Q: What is the target?

A: It is a CMP/dCMP-type deaminase domain-containing protein from Paenibacillus, and the binder is a nanobody. All structures and outcomes here are computed predictions rather than measurements.

Q: The target sequence is: MSRHKKFIAFCLKKARKNRIDNYRLAATIIKGGRVIAVGVNSNKAGCLIDPLYENKGVHAELDALCKLSEKQIKGSIMYVAGWSKANNMITSKPCPKCQEYMKKFDLKAVYYSMPNGEYEELTI

The starting nanobody is: QVQLVESGGGLVQAGDSLRLSCAASGRNFHMFTMGWFRQALGKEREFVAVIEQSGKTTYYTDSVKGRFTISRDNAKNTVYLQMNSLKPEDTAVYYCARQRDPLDDLLRYPSSYAYWGQGTQVTVSS

Modelled complex:
Amino acid sequence: MSRHKKFIAFCLKKARKNRIDNYRLAATIIKGGRVIAVGVNSNKAGCLIDPLYENKGVHAELDALCKLSEKQIKGSIMYVAGWSKANNMITSKPCPKCQEYMKKFDLKAVYYSMPNGEYEELTI
Amino acid sequence: QVQLVESGGGLVQAGDSLRLSCAASGRNFHMFTMGWFRQALGKEREFVAVIEQSGKTTYYTDSVKGRFTISRDNAKNTVYLQMNSLKPEDTAVYYCARQRDPLDDLLRYPSSYAYWGQGTQVTVSS
Repeated sequence: MSRHKKFIAFCLKKARKNRIDNYRLAATIIKGGRVIAVGVNSNKAGCLIDPLYENKGVHAELDALCKLSEKQIKGSIMYVAGWSKANNMITSKPCPKCQEYMKKFDLKAVYYSMPNGEYEELTI
Repeated sequence: QVQLVESGGGLVQAGDSLRLSCAASGRNFHMFTMGWFRQALGKEREFVAVIEQSGKTTYYTDSVKGRFTISRDNAKNTVYLQMNSLKPEDTAVYYCARQRDPLDDLLRYPSSYAYWGQGTQVTVSS
């Protein structure tokens, strides 16, 4: 069993605990083989304490990143995973805006879950 | 709650250099693009320079390219503007600004920024 499949499974577990009434996504950030942050999609601003986000909601990827310093993010690996409202595994590929945003950081790699429980690497 | 405080302005002669600093309070400084804007007396606030989150990518208005350098220190929550070969037309109040939406890529417009410092006056005499 690949290390990536292990961390995708962990990320799927975190996404399932998300209580949003919608798609339930999680992003986990790994460095040195350890989980150093977990983010989930939310109708609230999460750790981005800013009135701009009060009614906009936050993506799981941003929620995870905002819990870490630039030094912690550098060289880390992100996993994104999710469930539909009907509790089916989904393709959890980050949206185009999140993909462009993530290019601005020194992430080592990004992986996302697929409906069959497999994963793919995001080319960024 | 984000507060920005500029410093380093002053009165100098043409050809001189100044370094402006902008100290940012609050969490998540590294998540946002930062910018410098300026406003001369009787004119609209204009874009000067922008630096993206990691400091790797910068943009400048044409009139300052090669003379000004924007940089950031994410460990110190600080943005800098090194201004070399200053000209009288650089005279303005300089403002530090923090990006409104971290996913927004339209970064050369004042409307893309939610938080602004009080400004620091730079005056360049001929």

Where do they meet, numbering each chain sequentially?

A: The site spans helices and loops. Target Y53, L62, L65, Y101 and F105 offer hydrophobic surface, while target D50, K56, E70, K104 and D106 supply charges. All three nanobody CDR loops take part.

Q: Each trial is compared with the reference, the best design so far. What comes of swapping the binder's H to F at position 30, K to R at 56 and Y to E at 109?

A: Together they are predicted to stabilize the complex, giving a new reference. In CDR1, F30 gives up histidine's hydrogen bond to the target L68 backbone but reaches target I73 and F105, plausible partners for a nonpolar ring. Binder R56 keeps the salt bridge to target D106, and position 109 makes no lasting contact either way. No swap can take sole credit.

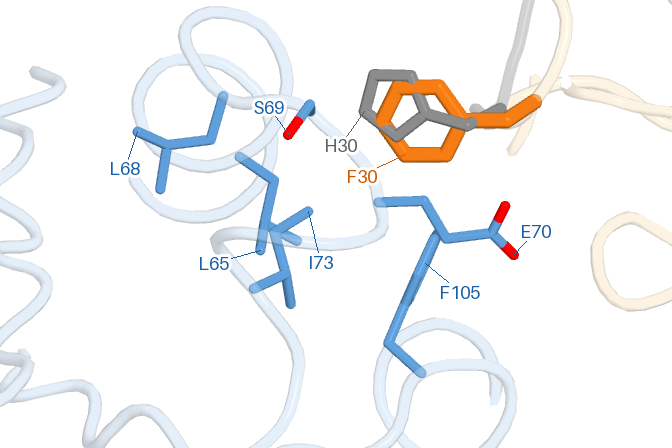
H to F at position 30, with the old side chain gray, the new one orange and target residues, including L68, I73 and F105, blue. The close-ups each come from a single predicted structure, whose polar contacts are dashed; the discussion ignores those that don't recur across predictions.

Q: What about M to E at position 31 with D to N at 101?

A: The pair is predicted to destabilize the complex greatly, leaving no reliable pose. Binder M31 lies against target L48, L65, C66 and Y101, probably a poor place for a charge. In CDR3, asparagine cannot keep D101's salt bridge to target K56.

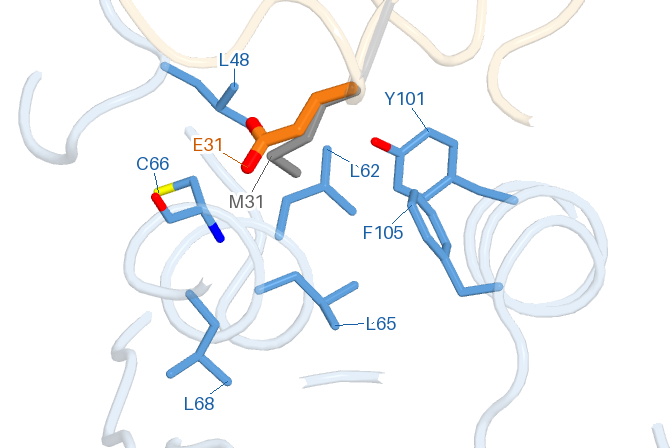
M to E at position 31, overlaid on the reference pose near target L65, C66 and Y101.

Q: And Q to D at position 53, R to K at 98 and P to A at 102?

A: Strong destabilization is predicted, and the binder's placement becomes uncertain. In the reference, Q53 hydrogen-bonds to target K104, R98 pairs with target D50, and P102 rests on target Y53, L62 and Y101. Losing proline may cost packing and loop rigidity, though any of the swaps could be responsible.

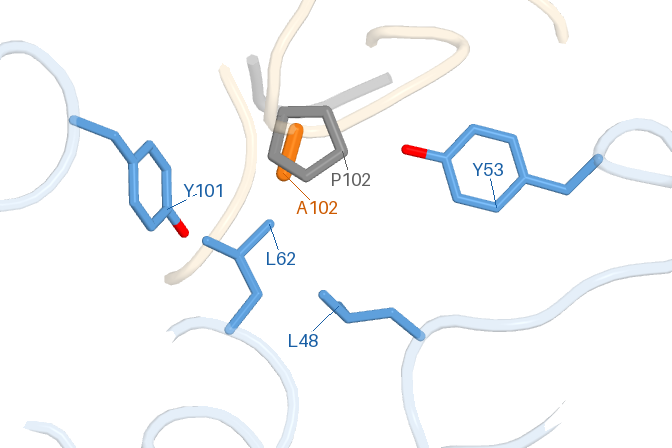
P to A at position 102, overlaid on the reference pose near target Y53, L62 and Y101.

Q: How do N to A at position 28, S to Q at 54 and R to L at 100 fare?

A: Predicted stability is essentially unchanged, so the reference stays. Binder A28 loses a hydrogen bond to the target C47 backbone, but neighboring R27 gains one. Binder Q54 hydrogen-bonds to target E70, and L100 leans on target L52. Gains and losses may cancel.

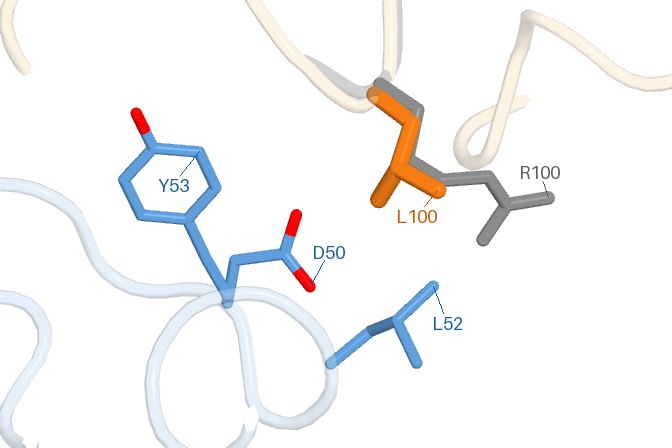
R to L at position 100, beside target D50, L52 and Y53.

Q: What happens with F to R at position 30, D to M at 101 and Y to R at 115?

A: They are predicted to destabilize the complex severely, with no dependable pose. The swaps remove the ring beside target I73 and F105, the charge paired with target K56, and the hydrogen-bonding tyrosine at target D50. Their effects cannot be separated.

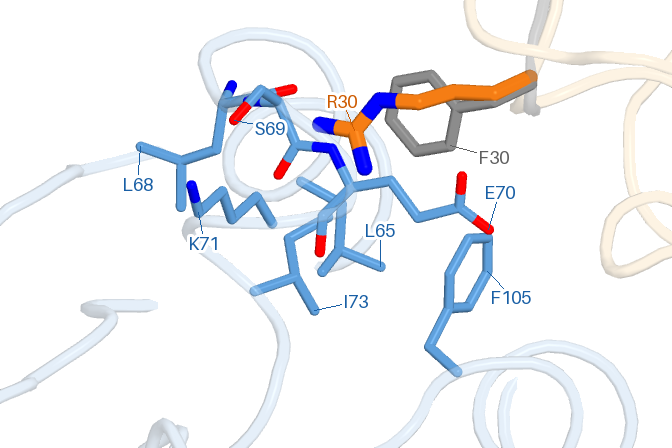
F to R at position 30, overlaid on the reference pose near target E70, I73 and F105.

Q: And Q to P at position 53 alone?

A: This CDR2 swap is predicted to stabilize the complex and is carried forward. Glutamine contacts target Y101 and hydrogen-bonds to target K104, whereas proline sits against target K104 and F105. Binder D101 also loses its hydrogen bond to target Y53, so the contacts do not readily explain the gain. Proline may hold the loop in a suitable shape.

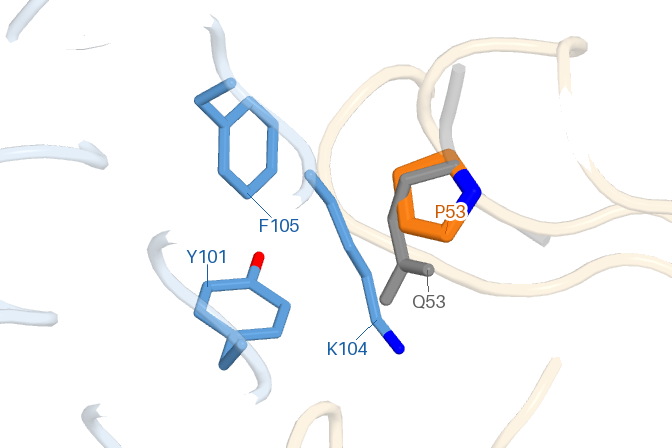
Q to P at position 53, beside target Y101, K104 and F105.

Q: What of T to A at position 33 with S to I at 54?

A: Stabilization is predicted, and both join the reference. Serine only grazes target E70 and K104, while isoleucine settles against target E70 and F105, and binder P53 trades target F105 for Y101. Position 33 has no persistent contact before or after. Added nonpolar bulk at 54 is a plausible cause, although it is not isolated.

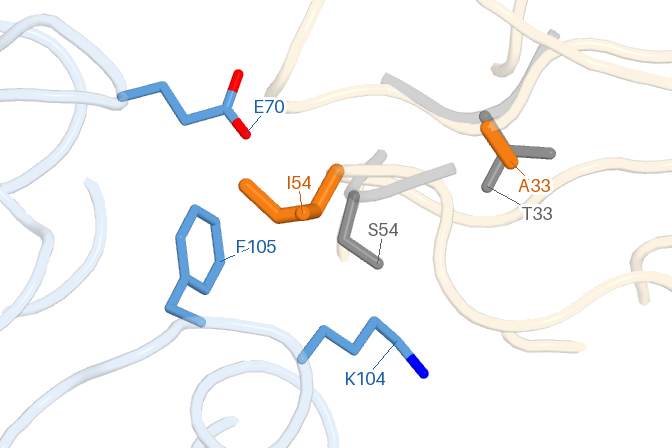
S to I at position 54 and T to A at 33, with target E70, K104 and F105.

Q: What does N to D at position 28 do?

A: It is predicted to destabilize the complex sharply, and no trustworthy pose emerges. Binder N28 now touches target L48 and hydrogen-bonds to the target C66 backbone. Since alanine is tolerated here in an earlier combination, the negative charge is a likelier problem than the loss of the amide.

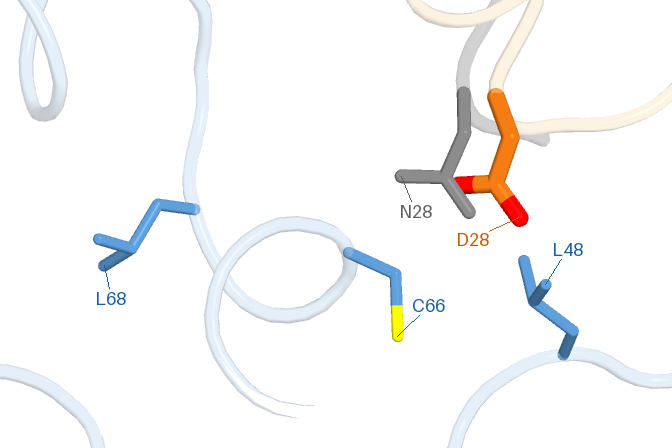
N to D at position 28, overlaid on the reference pose near target L48, C66 and L68.

Q: How about M to A at position 31 with I to R at 54?

A: The prediction is a large destabilization, without a clear binding arrangement. Alanine probably cannot cover target L65, C66 and Y101 as methionine does. Arginine could in principle pair with target E70, but it replaces a nonpolar partner of target F105.

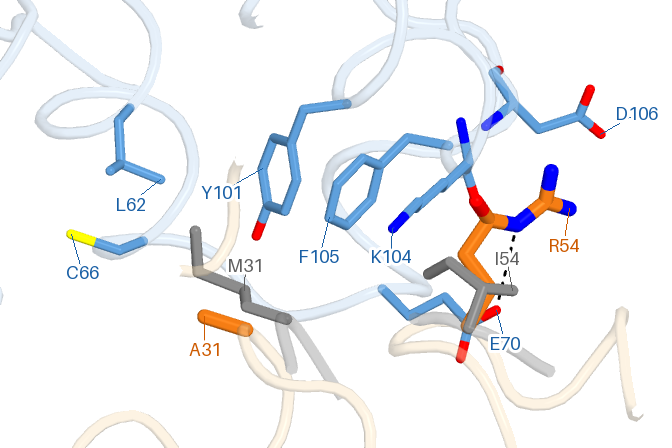
I to R at position 54 and M to A at 31, with target C66, E70, Y101 and F105.

Q: And P to E at position 53, P to Y at 102 and Y to I at 115?

A: These are predicted to destabilize the complex heavily, leaving the pose unresolved. Both prolines touch target Y101 in the reference. Tyrosine may be too large for the space by target Y53 and L62, and isoleucine's side chain cannot hydrogen-bond to target D50.

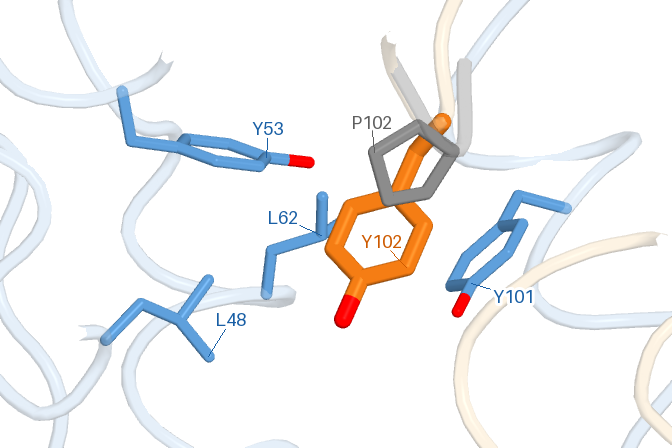
P to Y at position 102, overlaid on the reference pose near target Y53, L62 and Y101.

Q: What follows from F to D at position 30?

A: That swap alone is predicted to destabilize the complex greatly, with no credible placement. Phenylalanine spans target S69, E70, I73 and F105. Aspartate likely forfeits that packing while bringing a like charge near target E70.

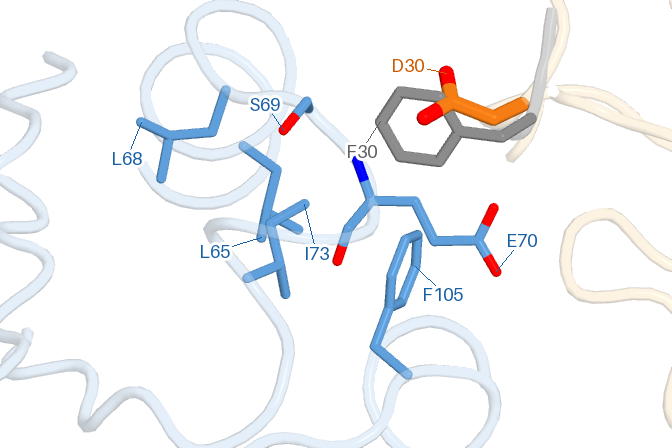
F to D at position 30, overlaid on the reference pose near target E70, I73 and F105.

Q: What about R to G at position 98 with Y to R at 115?

A: They are predicted to destabilize the complex, though less drastically. Both original residues hold target D50, through a salt bridge and a hydrogen bond respectively. Glycine makes no lasting contact, and the new arginine merely brushes target P51, so the relocated charge does not restore the pairing.

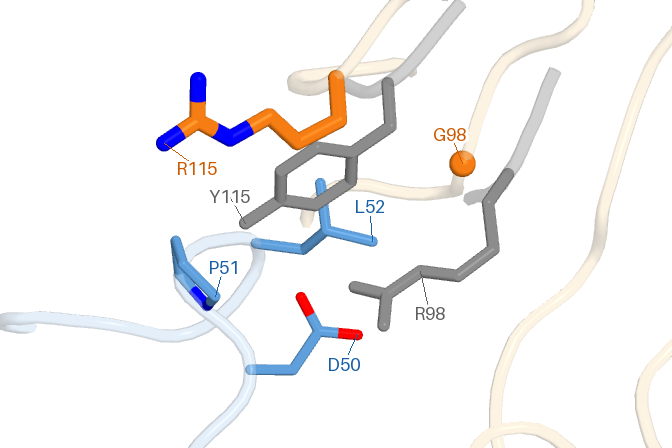
Y to R at position 115 and R to G at 98, beside target D50, P51 and L52.

Q: And F to V at position 30?

A: A large destabilization is predicted. Valine only skims target E70 and loses the ring's contacts with target S69, I73 and F105. This position seems to need reach as well as nonpolar character.

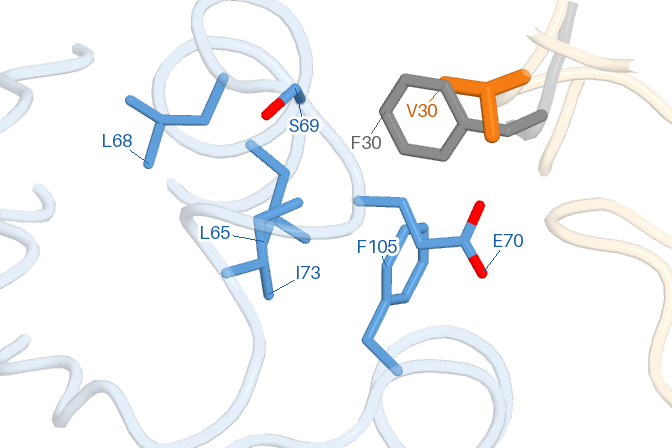
F to V at position 30, beside target S69, E70, I73 and F105.

Q: How does F to S at position 30 fare with P to Q at 53?

A: The combination is predicted to destabilize the complex severely, and its pose is uncertain. Serine is probably too small and polar for target I73 and F105, while glutamine undoes the favorable proline swap beside target Y101 and K104.

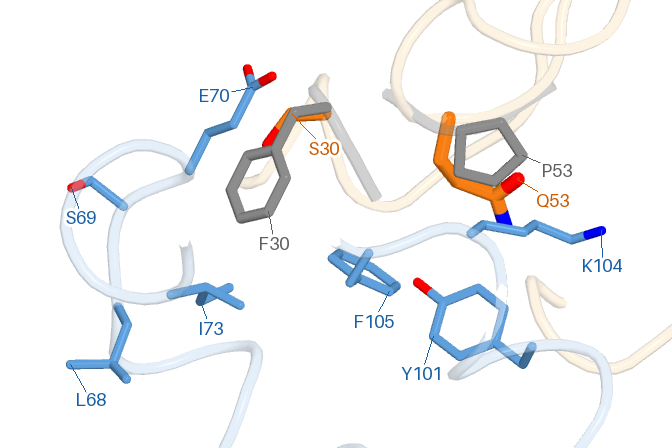
F to S at position 30 and P to Q at 53, overlaid on the reference pose near target I73, Y101, K104 and F105.

Q: What about R to F at position 27, F to D at 30 and L to V at 103?

A: Strong destabilization is predicted, with no settled pose. In the reference, R27 hydrogen-bonds to the target C47 backbone, and L103 nestles among target H59, L62, K97, C98 and Y101. Aspartate at 30 is already damaging alone, so this says little about the other swaps.

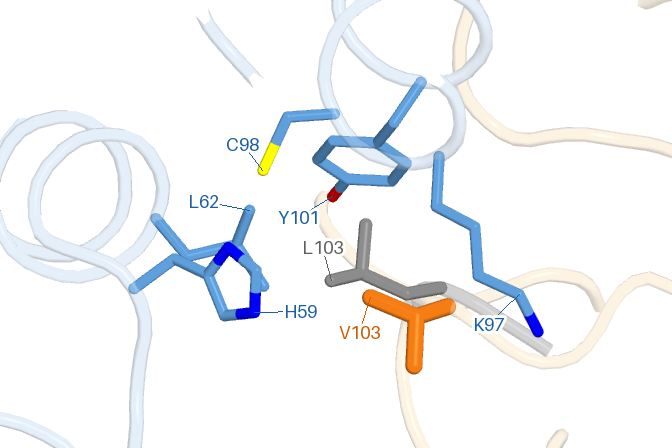
L to V at position 103, overlaid on the reference pose near target H59, L62, K97, C98 and Y101.

Q: Which design is best overall?

A: It carries F30, A33, P53, I54, R56 and E109, and reads: QVQLVESGGGLVQAGDSLRLSCAASGRNFFMFAMGWFRQALGKEREFVAVIEPIGRTTYYTDSVKGRFTISRDNAKNTVYLQMNSLKPEDTAVYYCARQRDPLDDLLREPSSYAYWGQGTQVTVSS

Its complex is predicted to be far more stable than the starting one, with moderate confidence in the interface.

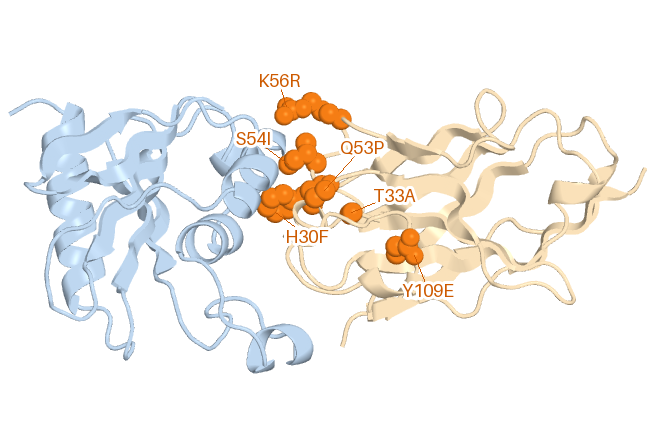
The final complex, with the target pale blue, the binder pale orange and side chains that differ from the start as orange spheres.

Q: What does this target want from a binder?

A: The predictions most clearly favor a large nonpolar ring at binder position 30, against target I73 and F105, and proline at 53. With evidence only from combined swaps, they also favor hydrophobic M31, I54 and P102 on the binder, along with polar anchors: R98 and Y115 for target D50, and D101 for target K56. Binder L103 packs extensively and R56 pairs with target D106, but their separate contributions are unknown. The predictions argue against small or charged side chains at 30, aspartate at 28, and leaving target D50 without partners.